Sequence changes in a minibinder against a DUF6504 domain-containing protein

The target is a DUF6504 domain-containing protein from an Actinomycetota bacterium, possibly only one domain of it.

Target sequence: MRSQSNLTVITNNAGVPTEFKLGTKNFQVIKILEFWRARTNWWRTGITTERKIWRVAAKSAQQEIVIEICYDSELAQWQLIRKLAQ

Starting design, 69 residues: SLEADERRLRELFEQHKDRMYDLVREAYYKVMSGEERDGSLEIEHTGPPGAEFKEFARLFNRVARARAQ

The predicted pose of the binder on its target:
Amino acid sequence: MRSQSNLTVITNNAGVPTEFKLGTKNFQVIKILEFWRARTNWWRTGITTERKIWRVAAKSAQQEIVIEICYDSELAQWQLIRKLAQ
Amino acid sequence: SLEADERRLRELFEQHKDRMYDLVREAYYKVMSGEERDGSLEIEHTGPPGAEFKEFARLFNRVARARAQ
């Protein structure tokens, strides 16, 4: 298995993470603990880039975790920043 | 005033920088160093400790715009 940062995220209509798959396990977000966004508006090119970091509490069957995930608009992908126990 | 806003922004940054993500610190340094001067950067925060981080984000955006040329 090559994918150690294999992160698939499902969001609601507002773009807030609600579920994610980490490895083979499915997690449901139970609480948003923190959110940061940094945007760069490139007026000359009409491009707006952003990076959004979410810290969430989430659970699967009997496991609860806290995870920090980032969406990078230039890469159009989600990245795991840090997985915390408990 | 800009001077007062910058002073308060710096205080909040120094007090909380170890709790901030790299994207926040990077934005702060770019604006305060003068590397970014076109007002293109903005940040937003939600979550605890709510008031101070929300104040930081508001001050950051105000300072960044005030420094724009």

The site comprises the target strand from E34 to W42, the loop after it, and nearby strand residues including T49, R51, I53 and R55. Initially, binder residues S40 to T46 pair with that strand, while binder Y21, V24, H45 and F53 surround target W36. All structures, and all verdicts on whether a swap helps binding, are computed rather than measured. Swaps always refer to the binder.

Trial 1. Introduced into the binder, L23R gives a predicted affinity that is severely compromised. L23, in helix 2, rests on target A38, R51 and I53, whereas the variant has no reliable docked position. A positive charge probably suits neither the nonpolar surface nor the neighboring target arginine.

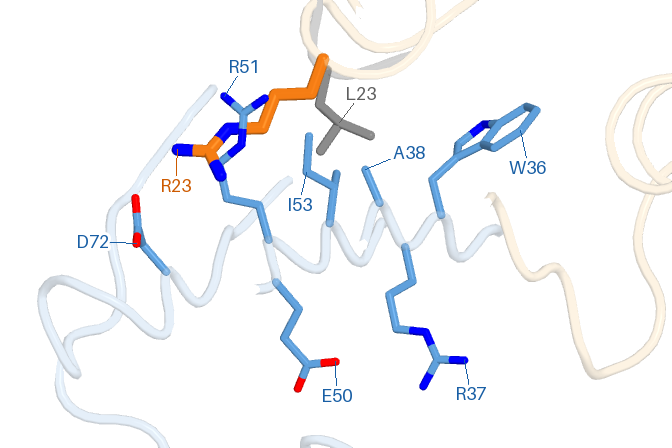
L23R laid onto the earlier pose near target A38, R51 and I53, with the old side chain gray, the new one orange and target residues blue. Dashes in these pictures mark polar contacts in a single prediction; only those that persist from model to model count as bonds in the text.

Trial 2. The predicted effect of E42Q/E44A/T46I on binding is strongly unfavorable. Binder E42 and E44 form salt bridges with target R39 and R37, and binder T46 lies against target F35. The variant cannot be placed with confidence. Removing both acids opposite the arginines is a plausible cause, although no swap is isolated.

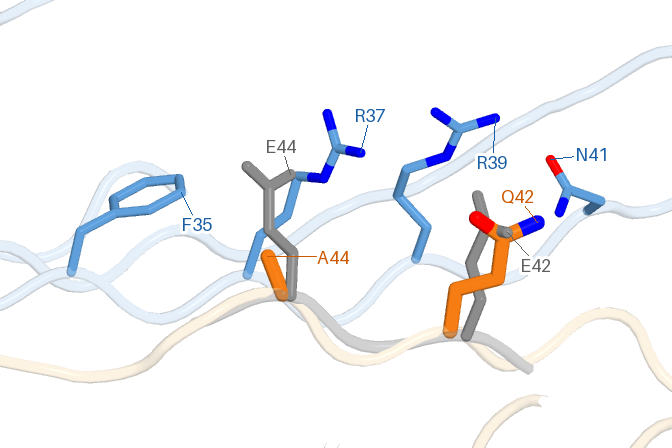
E42Q and E44A laid onto the earlier pose, with target F35, R37, R39 and N41.

Trial 3. Computed against the incumbent, L41A/E42H/F56D is sharply negative for binding. No dependable pose remains. The swaps shrink L41, which touches target T40, remove the acid paired with target R39, and put a charge in helix 3 where F56 grazes target W36. Any of them could be responsible.

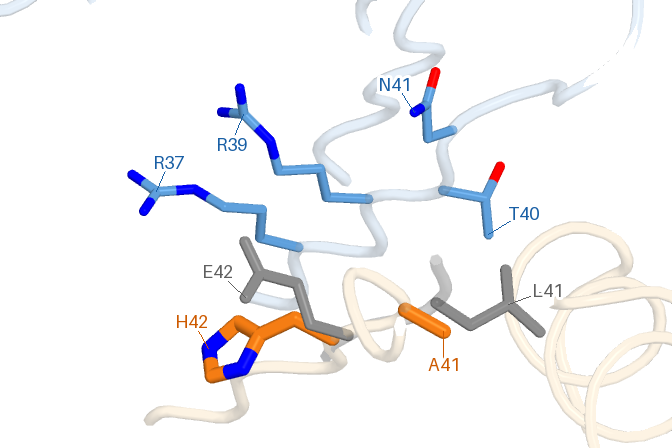
E42H and L41A beside target R37, R39, T40 and N41.

Trial 4. For the R37K variant, the interface is predicted to bind better. This binder loop position keeps its positive charge and makes no persistent target contact with either side chain, so the contacts do not explain the gain. R37K is carried forward in the new incumbent.

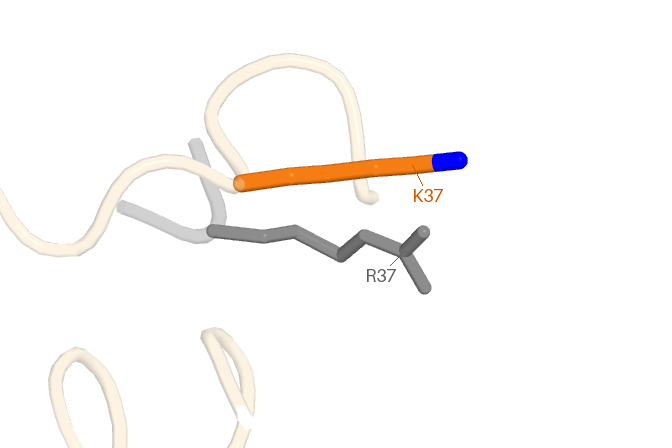
R37K, with no target residue close enough to be drawn.

Trial 5. The Y21H/H45N/R65E variant probably binds less strongly, according to the prediction. The binder shifts: H21 lies on target W36, R51 and I53 without the tyrosine's hydrogen bond to target E68, and N45 touches target W36 without the histidine's hydrogen bonds. E65 gives up a marginal contact with target N41. Binder R19 gains a salt bridge to target E34, while binder E42 loses its bridge to target R39. The lost polar contacts may matter, but the swaps cannot be separated.

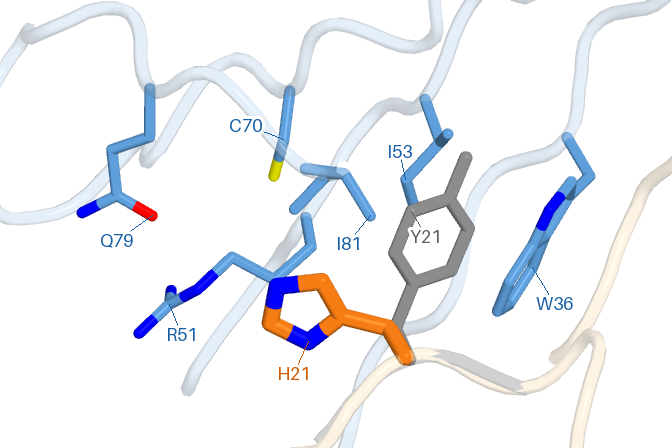
Y21H near target W36, R51 and I53, with the old binder laid onto the new pose.

Trial 6. Y21H/E52D/R65E lowers the predicted affinity. Here H21 keeps the hydrogen bond to target E68 and the contact with I53, trading target W36 for I81. Neither D52 nor E65, both in helix 3, steadily touches the target. Binder D38 gains contacts with target W42 and W43, and binder E42 loses a hydrogen bond to target N41. Y21H and R65E both recur from trial 5, so either is suspect.

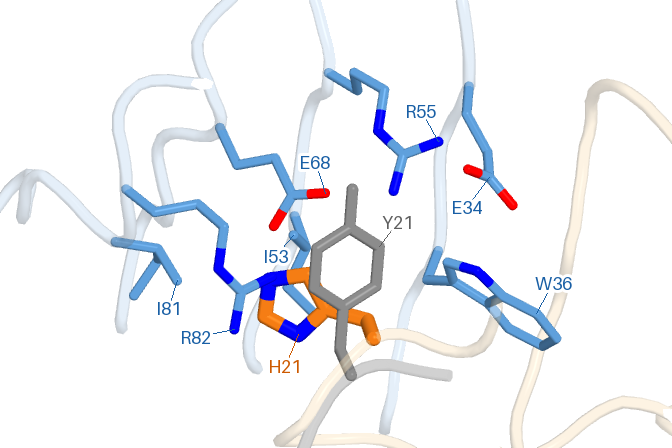
Y21H among target W36, I53, E68 and I81.

Trial 7. The computed effect of Q15R on binding is essentially null. This helix 1 position has no lasting target contact before or after, which probably explains its tolerance. Elsewhere, binder R19 gains a salt bridge to target E34 but approaches the like-charged R55, and binder L23 leaves target I53. The swap is not retained.

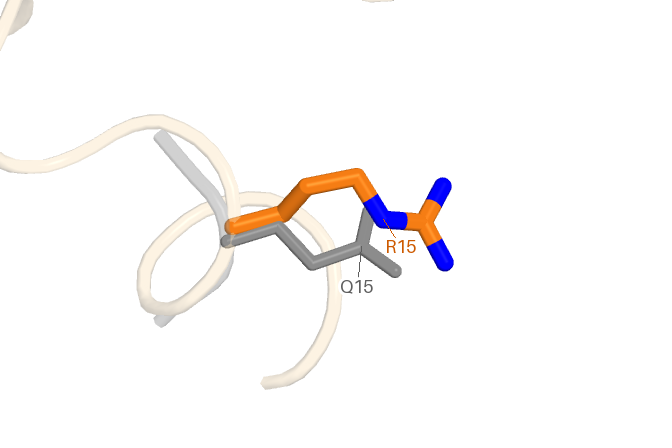
Q15R, with the old binder laid onto the new pose and no target residue near enough to draw.

Trial 8. Relative to the incumbent, E42I/P48V/F56Y is computed to be strongly negative for binding. The variant's placement is uncertain. Isoleucine cannot reproduce the salt bridge from binder E42 to target R39, or a side-chain hydrogen bond to target N41. However, P48V also alters a loop skirting target E34, and F56Y adds a hydroxyl to a ring against target W36, so the cause remains open.

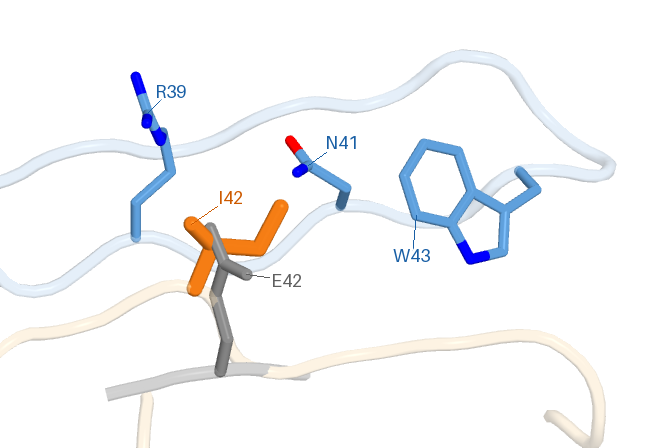
E42I beside target R39, N41 and W43.

Trial 9. With Y21H/H45N/P49D, the interface is predicted to bind far better. The binder shifts, placing H21 on target R51 and I53, away from W36 and E68. N45 hydrogen-bonds to target E34 and still touches W36, while D49, like the proline before it, has no steady contact. Binder L23 moves from target R51 and I53 to T40 and T49, binder R19 pairs with target E34, and binder E42 loses its salt bridge to target R39.

This variant differs from that of trial 5 only in having P49D instead of R65E. The contrast suggests that P49D helps, R65E hurts, or both, perhaps indirectly through the binder's conformation. All three swaps enter the new incumbent.

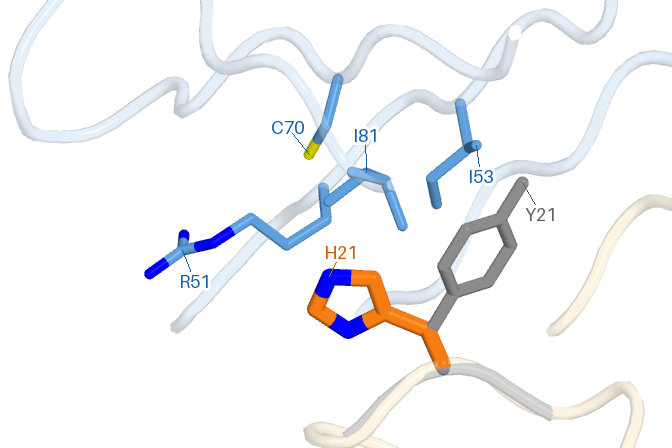
Y21H near target R51, I53, C70 and I81, with the old binder laid onto the new pose.

Trial 10. The S40D/N45F/F53Y variant is expected to bind much less strongly. D40 keeps its backbone pairing with target N41 and adds a hydrogen bond, and Y53 still rests on target W36. F45 lies against target E34 and W36 but cannot make the asparagine's hydrogen bond to E34. Neighboring binder T46 loses packing and a hydrogen bond at target F35. Disruption of this end of the strand pairing may outweigh the gains.

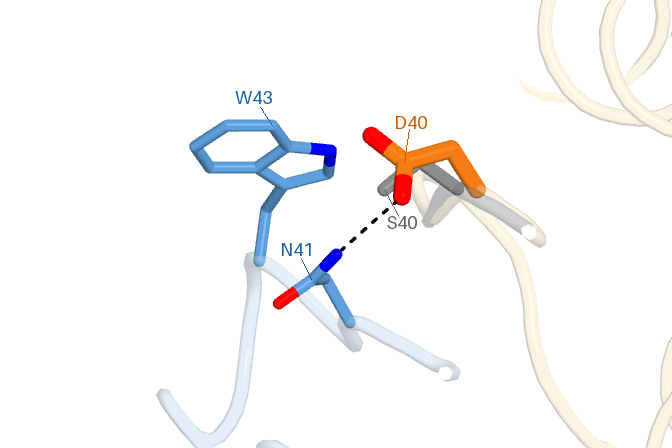
S40D beside target N41 and W43.

Trial 11. Introducing R19V/L23P/F53Y severely compromises predicted affinity. No convincing complex emerges. Valine cannot form the salt bridge from binder R19 to target E34, and proline may distort helix 2 where L23 covers target A38, T40 and T49. F53Y, facing target W36, appears in a second poor combination without being tested alone.

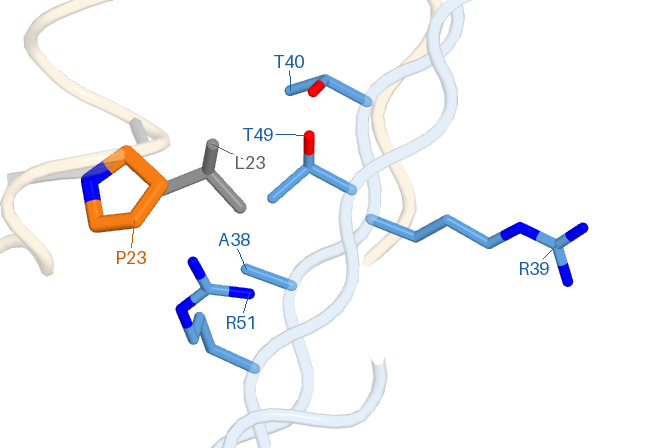
L23P laid onto the earlier pose, near target A38, T40 and T49.

Trial 12. For L41E, the predicted effect on binding is highly unfavorable. Binder L41 only brushes target R39 and T40, yet the variant has no trustworthy pose. So light a contact hardly explains the loss. The leucine may instead support the binder's own strand, a role that a charged side chain would fill poorly.

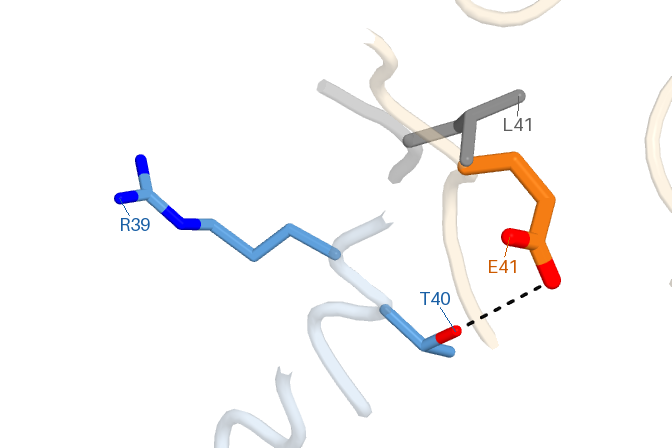
L41E beside target R39 and T40.

Trial 13. V24F is computed to be negative for binding relative to the incumbent. In helix 2, the valine just reaches target A38, whereas phenylalanine presses on both W36 and A38. Binder D18 also gains a backbone hydrogen bond to target R82. More contact brings no benefit here, possibly because the ring crowds a space suited to a smaller residue.

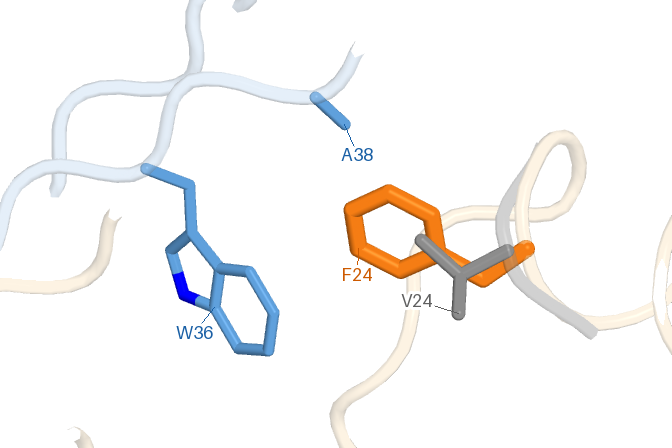
V24F beside target W36 and A38.

Trial 14. The K30L/D38Y/F53P interface is predicted to bind far worse. Its docking is unresolved. All three binder positions normally meet a target tryptophan: K30 at W42, D38 at W43 and F53 at W36. Proline removes an aromatic contact and may disrupt helix 3, although the other swaps could contribute.

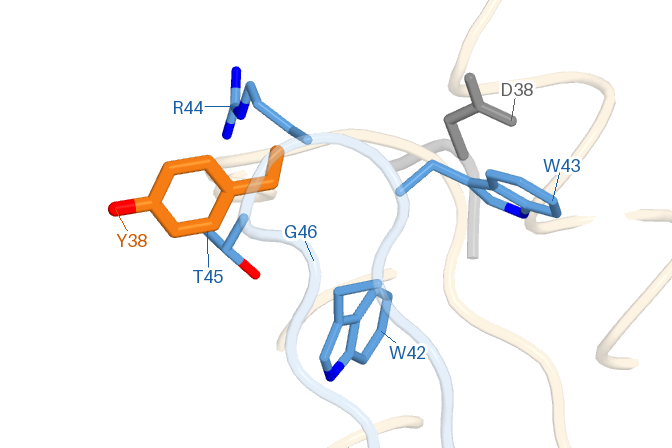
D38Y laid onto the earlier pose, near target W42, W43 and R44.

Trial 15. The R19L/E36L/I43N variant probably binds much less strongly in the model. Salt bridges from binder R19 to target E34 and from binder E36 to target R44 disappear. In the shifted pose, L19 makes a backbone hydrogen bond to target R55, L36 meets target T40 instead of W42, and N43 hydrogen-bonds to target E34 and F35. Binder L23 leaves target A38 and T40. The new bonds apparently fail to offset the lost charge pairs and packing.

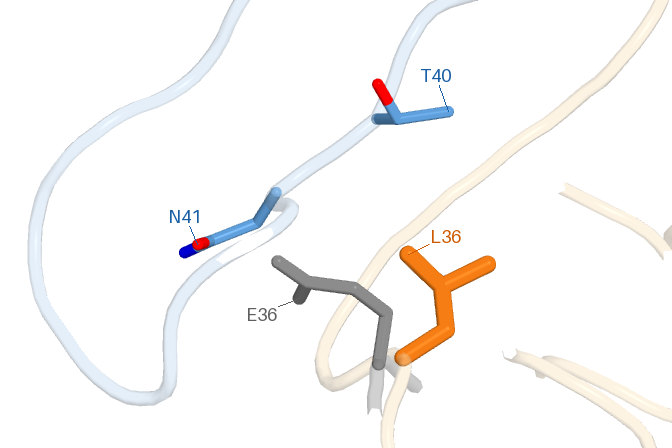
E36L near target T40 and N41, with the old binder laid onto the new pose.

Trial 16. E36H/K37D/T46R greatly reduces predicted affinity. H36 loses the glutamate's packing on target W42 and its salt bridge to R44, while D37 makes closer contact with both target residues. R46 keeps its backbone pairing with target F35 but lacks the threonine's additional hydrogen bond. Either loss could matter, and the acid at position 37 evidently does not rescue the combination.

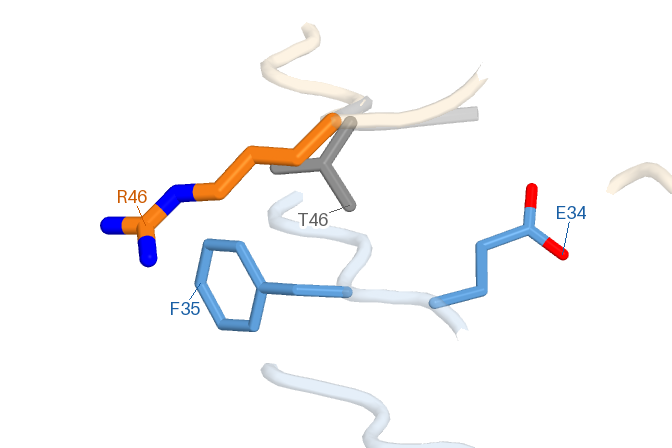
T46R beside target E34 and F35.

Trial 17. The computed effect of H21G/E35I/E44I on binding is strongly unfavorable. The variant has no well-defined position on the target. Glycine removes the ring resting on target R51 and I53, and I44 cannot form a salt bridge to target R37. These seem likelier causes than the change to binder E35, which has no stable target contact.

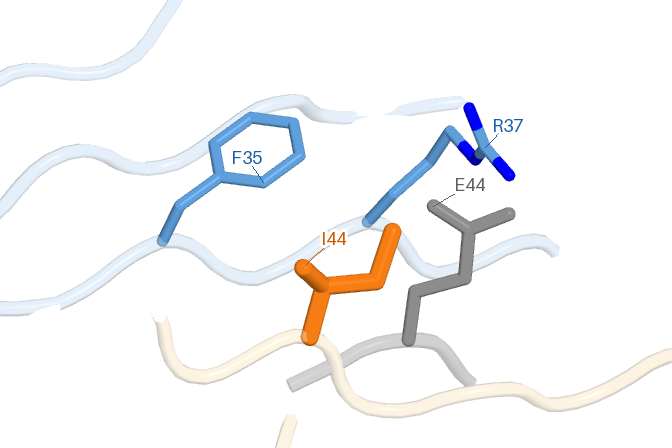
E44I beside target F35 and R37.

Trial 18. Computed against the incumbent, S40A is roughly flat for binding. Serine and alanine both pair with target N41 through the backbone, so the hydroxyl appears dispensable. The incumbent is retained.

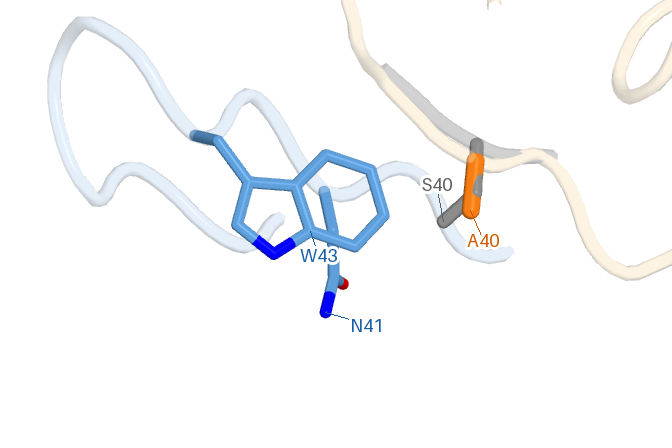
S40A beside target N41 and W43.

The best design is that of trial 9, carrying Y21H/R37K/H45N/P49D. Its interface is modelled with confidence, and it is predicted to bind far better than the start.

Final sequence: SLEADERRLRELFEQHKDRMHDLVREAYYKVMSGEEKDGSLEIENTGPDGAEFKEFARLFNRVARARAQ

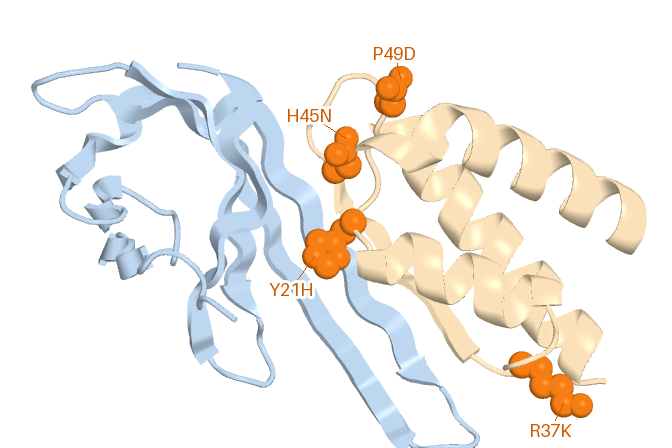
The final complex, with the target pale blue, the binder pale orange and side chains that differ from the start as orange spheres.

The predictions favor a binder that pairs its backbone with the target strand, through binder positions 40, 42, 44 and 46 opposite target N41, R39, R37 and F35. Position 40 accepts serine or alanine. Complementary charges flank this pairing: binder E42 and E44 bridge to target R37, binder E36 to target R44, and binder R19 to target E34. Binder N45 and T46 add hydrogen bonds to target E34 and F35. Every variant replacing one of these charged residues is predicted to bind far worse, though always alongside other swaps.

The favored packing places binder L23 on target A38, T40 and T49, binder H21 on target R51 and I53, and binder I43 and F53 on target W36. Binder A27, K30 and V31 cover target W42, and binder D38 meets target W43. Single swaps argue most directly against arginine at binder position 23, glutamate at 41 and a bulky ring at 24. Proline in the contacting helices also looks risky, on weaker evidence. Positions without steady target contact still deserve attention, since R37K alone improves predicted binding.